# A nanobody for a bacterial TetR-type protein

Our target was a bacterial HTH tetR-type domain-containing protein.

Target sequence: MGRPSRAPQRRAELVAVARRAVVERGVLNLRLRDIAEGAGMSSGSVLYYFPTLVDLLQEVQREAVERFCADREQAASARSDPRARLLAMIRSGLPSGPEDELCVLLYELGTIARRDPAYAARHIALFERQVRIYAGILEAGVATGVFELTAEALTVARNLVTLEDGYGLHLTLAVPVMDTGTAESLILSYARTATRCDLEELS

Starting nanobody, numbered sequentially along the chain: QVQLQESGGGLVQAGGSLRLSCAASGNVDSILFMGWYRQAPGKEREFVAGIIGDSTRYADSVKGRFTISRDNAKNTVYLQMNSLKPEDTAVYYCAAQGETEIGGYWGQGTQVTVSS

Every structure here was computed, and whatever we say about binding comes from a predicted score for the interface, not from a measurement.

## 1. p.Glu99Asp

We began in the binder's CDR3, where Glu99 hydrogen-bonded to target Ser43 and, backbone to backbone, to target Leu32. With aspartate, the candidate ranked lower than the starting design, our reference. The model could not place it reliably. Aspartate keeps the charge but is a carbon shorter, so reach may have mattered.

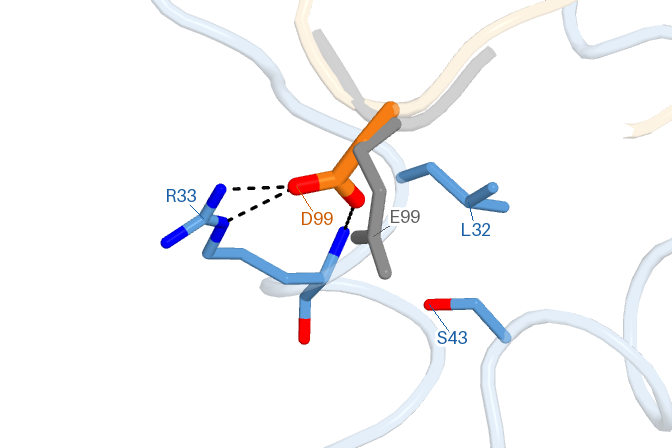
Binder p.Glu99Asp beside target Leu32, Arg33 and Ser43, with the old side chain gray, the new one orange and target residues blue. The close-ups each come from a single predicted structure, whose polar contacts are dashed; the text follows the consensus of the predictions, so the two can differ.

## 2. p.Arg57Lys

Over in CDR2, Arg57 lay against target Tyr48 and hydrogen-bonded to its backbone. Predicted affinity rose with lysine, and this candidate became the reference.

Lysine kept the hydrogen bond but not the packing, and sat near the like charge of target Arg11. Binder Thr100 also stopped resting on target Arg31. These contacts do not explain the gain.

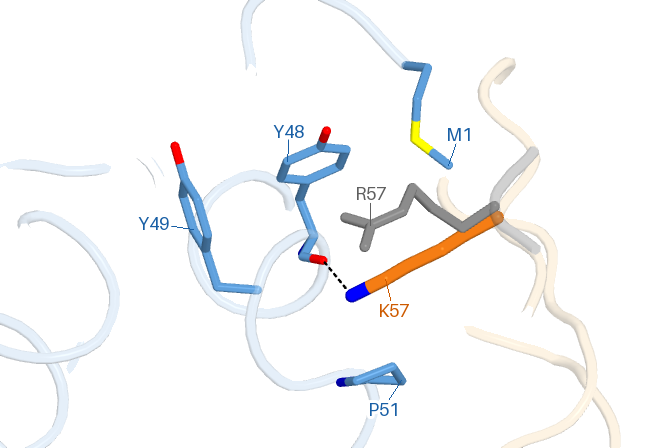
Binder p.Arg57Lys with target Tyr48, Tyr49 and Pro51.

## 3. p.Glu99Val

In the new reference, binder Glu99 had added a salt bridge with target Arg33 to its earlier bonds. Valine here was predicted to impair binding severely, and no dependable pose emerged. A short, nonpolar side chain can form neither the salt bridge nor the bond to target Ser43, which probably accounted for the drop.

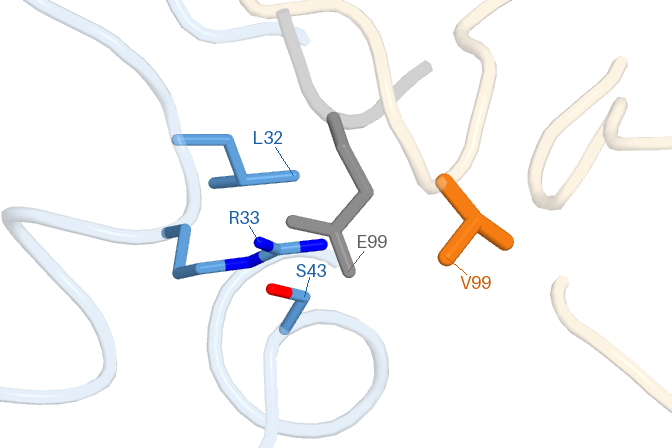
Binder p.Glu99Val, overlaid on the reference pose, with target Leu32, Arg33 and Ser43.

## 4. p.Glu99Asp

Aspartate came up again, now alongside Lys57, replacing the glutamate that engaged target Leu32, Arg33 and Ser43. The candidate was inferior by the score.

This time we had a pose to read. Asp99 kept the bond to Ser43 but lost the salt bridge and the backbone pairing, while binder Arg45 lost its salt bridge with target Asp116. The site apparently needed glutamate's length as well as its charge.

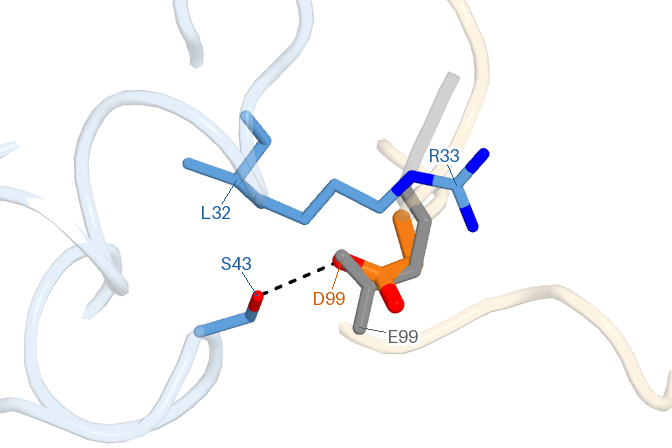
Binder p.Glu99Asp in the Lys57 background, with target Leu32, Arg33 and Ser43.

## 5. p.Phe33His

Now to CDR1, where binder Phe33 rested on target Pro51 and Thr52. Histidine made the nanobody far less likely to bind, by the model, and left its placement uncertain. Aromatic faces stack well against proline, and the smaller, more polar ring was perhaps a poor substitute.

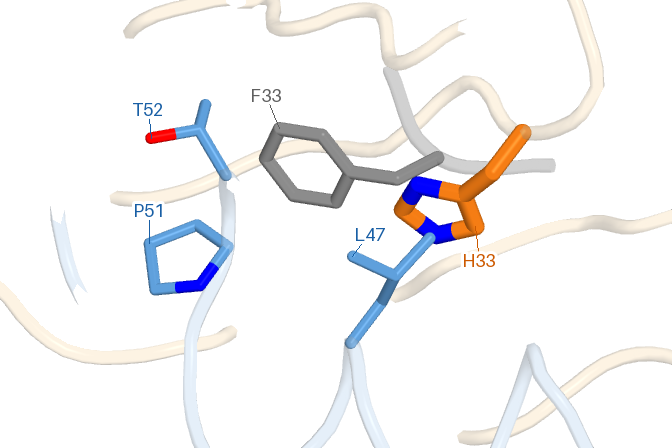
Binder p.Phe33His near target Leu47, Pro51 and Thr52.

## 6. p.Gly98Phe

Gly98, in the binder's CDR3, only grazed target Leu32. With phenylalanine there, predicted affinity fell sharply, and the model settled on no convincing complex. Glycine allows backbone angles that other residues resist, so a bulky ring may have distorted the loop between the interface residues Gln97 and Glu99.

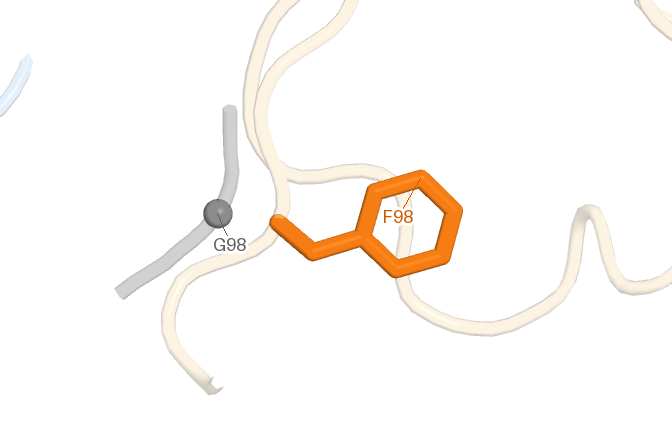
Binder p.Gly98Phe, with no target residue close enough to draw.

## 7. p.Ile102Met

Further along CDR3, Ile102 nestled among target Val27, Leu30, Leu53 and Leu57. The methionine candidate ranked much lower and had no trustworthy pose. Both residues are hydrophobic, so I would suspect shape: compact, branched isoleucine may have fitted this patch better than a long, flexible chain.

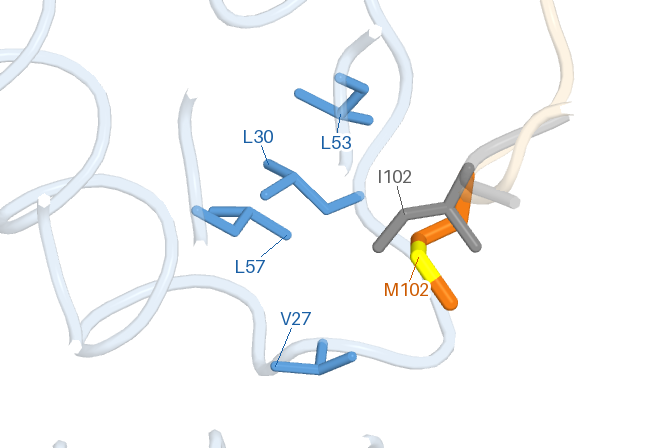
Binder p.Ile102Met among target Val27, Leu30, Leu53 and Leu57.

## 8. p.Thr100Gly

In the same loop, Thr100 merely brushed target Leu30 and Arg31. Removing its side chain left predicted affinity about level, and we kept the reference. Glycine made the same faint contacts, suggesting that threonine had contributed little.

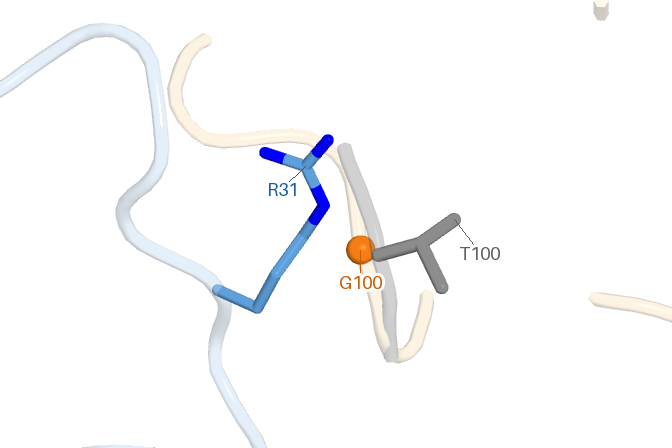
Binder p.Thr100Gly beside target Arg31.

## 9. p.Ile52Pro

Binder Ile52, in CDR2, leaned on target Gly44 and Leu47. The proline candidate was comparable by the score and was not carried forward.

Proline touched target Leu47 and Tyr48, and binder Lys57 gained a hydrogen bond to the backbone of target Tyr49. Meanwhile, binder Leu32 lost contact with target Leu47, and binder Glu99 lost its bond to target Ser43. Gains and losses may simply have cancelled.

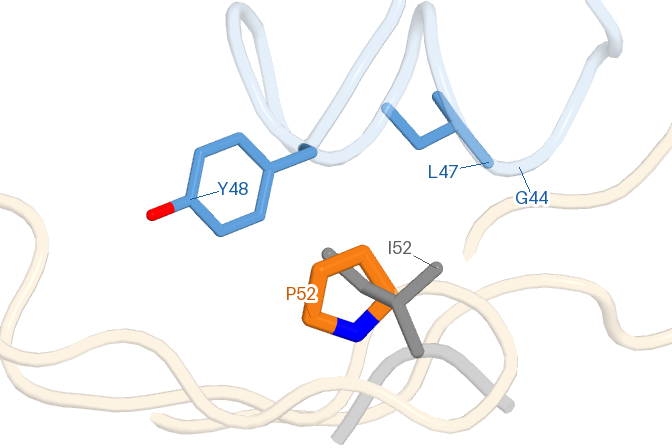
Binder p.Ile52Pro with target Gly44, Leu47 and Tyr48.

## 10. p.Lys57Gly

Recall that binder Lys57 bonded to the backbone of target Tyr48 while sitting near target Arg11. Glycine ranked far lower, with no reliable docking position. It would have removed any repulsion from Arg11, but losing the side chain's hydrogen bond, and perhaps loosening CDR2, seemed to cost much more.

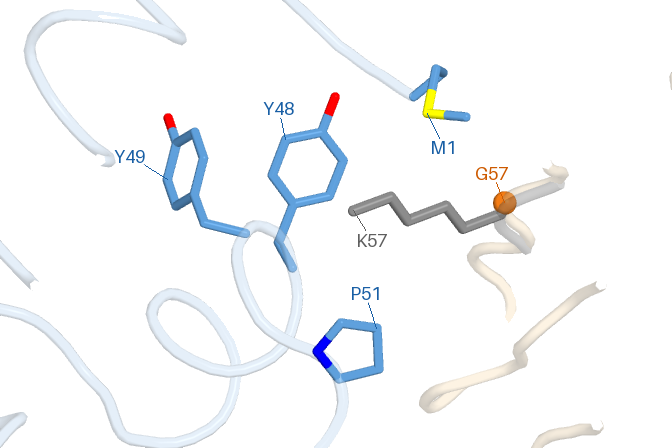
Binder p.Lys57Gly, overlaid on the reference pose, with target Tyr48, Tyr49 and Pro51.

## 11. p.Tyr58Leu

Its CDR2 neighbor, Tyr58, had no consistent contact with the target. With leucine, the nanobody was about as likely to bind, by the model, and the reference stayed. Leucine made no lasting contact either, so the position probably lay outside the working interface.

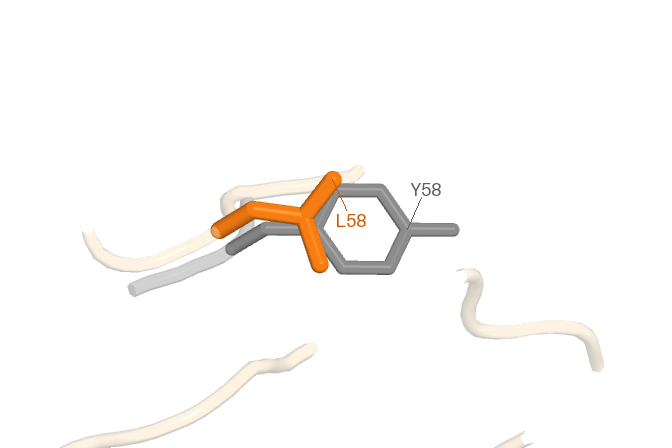
Binder p.Tyr58Leu, with no target residue near enough to appear.

## 12. p.Phe33Leu

We returned to the binder ring that covered target Pro51 and Thr52. Leucine was predicted to impair binding greatly, and its pose was unresolved. Put that beside histidine: neither a smaller polar ring nor an aliphatic side chain would do. The site appeared to favor phenylalanine's broad, nonpolar face.

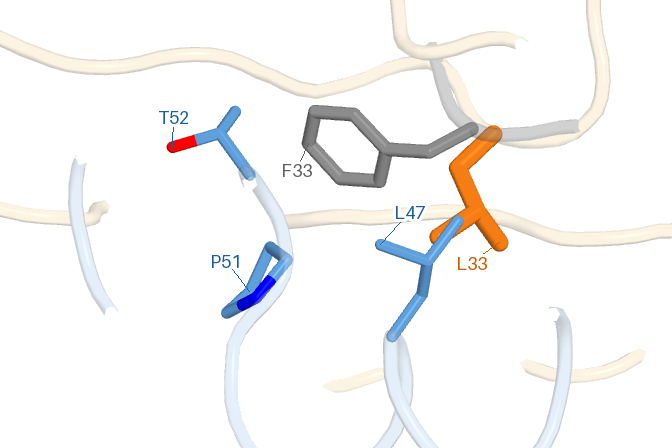
Binder p.Phe33Leu, overlaid on the reference pose, with target Leu47, Pro51 and Thr52.

## 13. p.Leu32Trp

Next door in CDR1, the binder's own Leu32 sat against target Leu47. Tryptophan proved far inferior by the score, and the model could not position the nanobody with confidence. The large, rigid indole may have been too much to accommodate against this target helix.

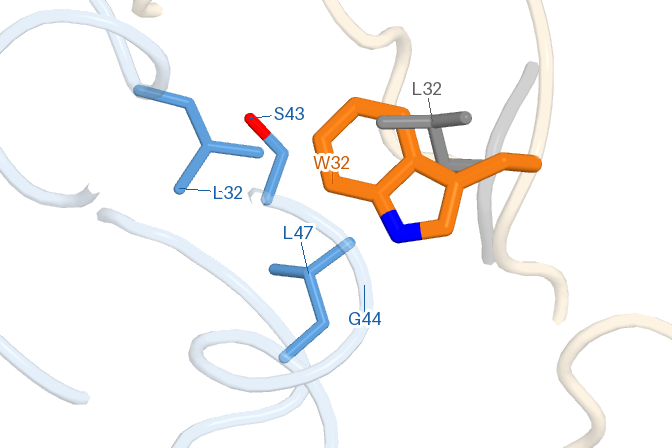
Binder p.Leu32Trp, overlaid on the reference pose, with target Leu32, Ser43, Gly44 and Leu47.

## 14. p.Gly103Leu

Back in CDR3, Gly103 made only glancing contact with target Val54. Leucine was predicted to improve binding, and the candidate, carrying Lys57 and Leu103, became the reference.

The new side chain reached target Val54, Ile112 and Arg115. Binder Glu99 also settled against target Leu32, and binder Trp106 against target Thr52. Leucine probably covered unused nonpolar surface, which can include the carbon stem of an arginine.

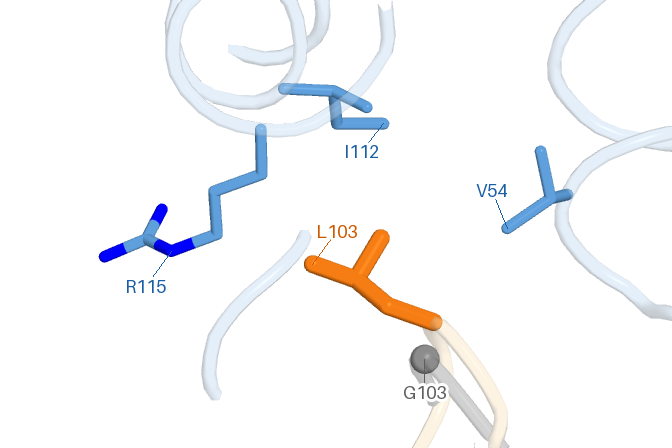
Binder p.Gly103Leu with target Val54, Ile112 and Arg115.

## 15. p.Lys57Met

In this reference, binder Lys57 still bonded to the backbone of target Tyr48, close to target Arg11. Predicted affinity fell with methionine, an uncharged residue of similar length.

Met57 lay against Tyr48 without the hydrogen bond. Binder Ile102 picked up contact with target Leu57, while binder Glu99 lost its packing against target Leu32. Arginine and lysine can donate that bond, whereas methionine and glycine side chains cannot, so a donor seemed to matter here.

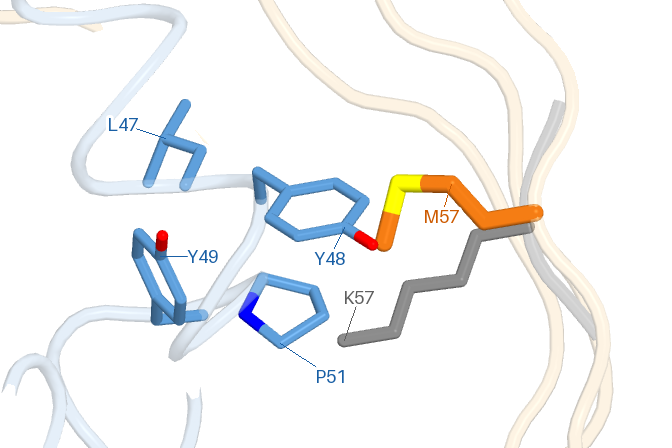
Binder p.Lys57Met with target Leu47, Tyr48, Tyr49 and Pro51.

## 16. p.Gln97Phe

Gln97, in the binder's CDR3, fitted against target Leu47, Thr52 and Leu53 and hydrogen-bonded to the backbone of Leu53. Phenylalanine made binding much less likely, by the model, and no credible pose was found. The neighboring leucines might look inviting, but the ring probably crowded the site and left a backbone group without its partner.

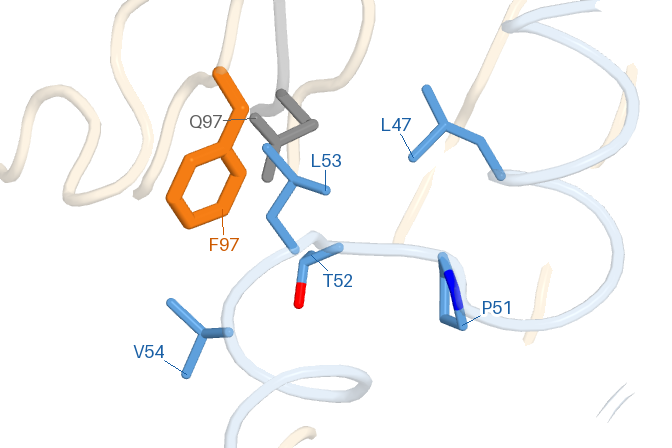
Binder p.Gln97Phe with target Leu47, Pro51, Thr52, Leu53 and Val54.

## 17. p.Ala95Val

At the base of CDR3, Ala95 scarcely reached target Thr52. The valine candidate ranked about level, leaving the reference in place.

Valine's contact was just as faint. Binder Thr100 regained target Arg31, and binder Ile102 formed a backbone bond with target Val54. However, binder Leu103 lost Val54, and binder Trp106 lost Thr52. The loop seemed to have shifted for no net benefit.

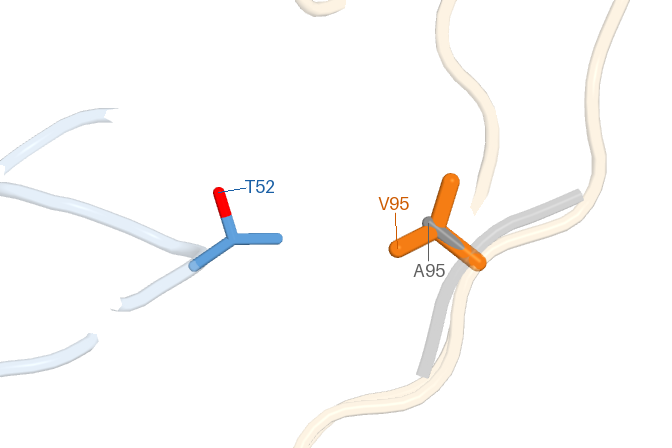
Binder p.Ala95Val beside target Thr52.

## 18. p.Leu32Met

Here we revisited binder Leu32, the CDR1 residue touching target Leu47. Methionine made little difference to predicted affinity, and we retained leucine.

Met32 met target Leu32 and Ser43 instead. Binder Ile102 gained contact with target Leu57, and binder Glu99 lost its packing against target Leu32. Methionine's flexibility may have let it find room where tryptophan could not.

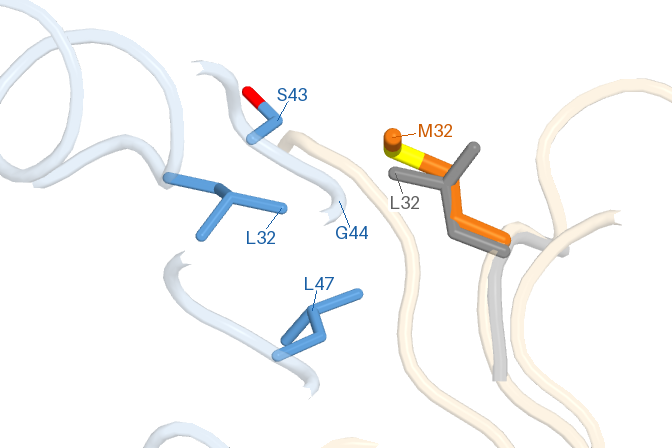
Binder p.Leu32Met with target Leu32, Ser43, Gly44 and Leu47.

## The resulting design and its lessons

The best design was candidate 14, carrying p.Arg57Lys/p.Gly103Leu. It ranked far higher than the starting nanobody, although its predicted interface was only moderately confident.

Final sequence: QVQLQESGGGLVQAGGSLRLSCAASGNVDSILFMGWYRQAPGKEREFVAGIIGDSTKYADSVKGRFTISRDNAKNTVYLQMNSLKPEDTAVYYCAAQGETEILGYWGQGTQVTVSS

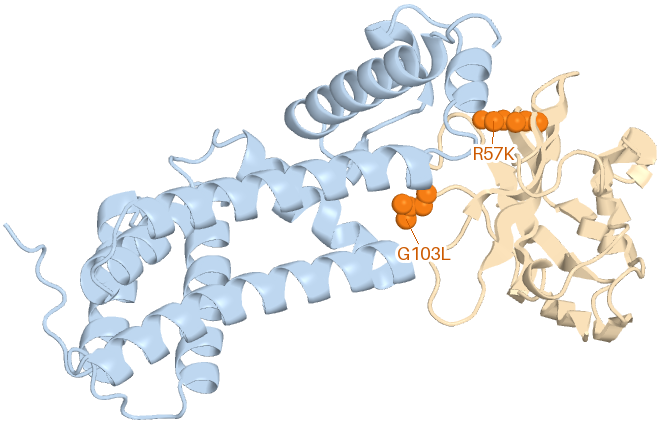
The whole final complex, with the target pale blue, the binder pale orange and the side chains that differ from the start as orange spheres.

So what did this target want? In the binder's CDR3, the predictions favored Gln97 for the backbone of target Leu53, glycine at 98, and the long, acidic Glu99 for target Leu32, Arg33 and Ser43. They also favored branched hydrophobic residues: Ile102 against target Leu30 and Leu53, and Leu103 against target Val54, Ile112 and Arg115.

In CDR1, they favored Phe33 over target Pro51 and Thr52, with leucine or methionine at 32. In CDR2, position 57 did best with a donor for the backbone of target Tyr48, lysine ahead of arginine. Binder positions 52, 58, 95 and 100 tolerated the replacements tried.

The binder's framework took part too, though it went untested: Tyr37 bonded to target Thr52 and Asp55, Phe47 and Trp106 touched target Pro51 and Thr52 respectively, and Glu44 and Arg45 formed salt bridges with target Arg122 and Asp116.

And what should you avoid? The predictions argued against bulky aromatics at binder positions 32, 97 and 98, shorter side chains at 99, and losing the donor at 57. Even modest-looking replacements of Phe33 and Ile102 were strongly disfavored.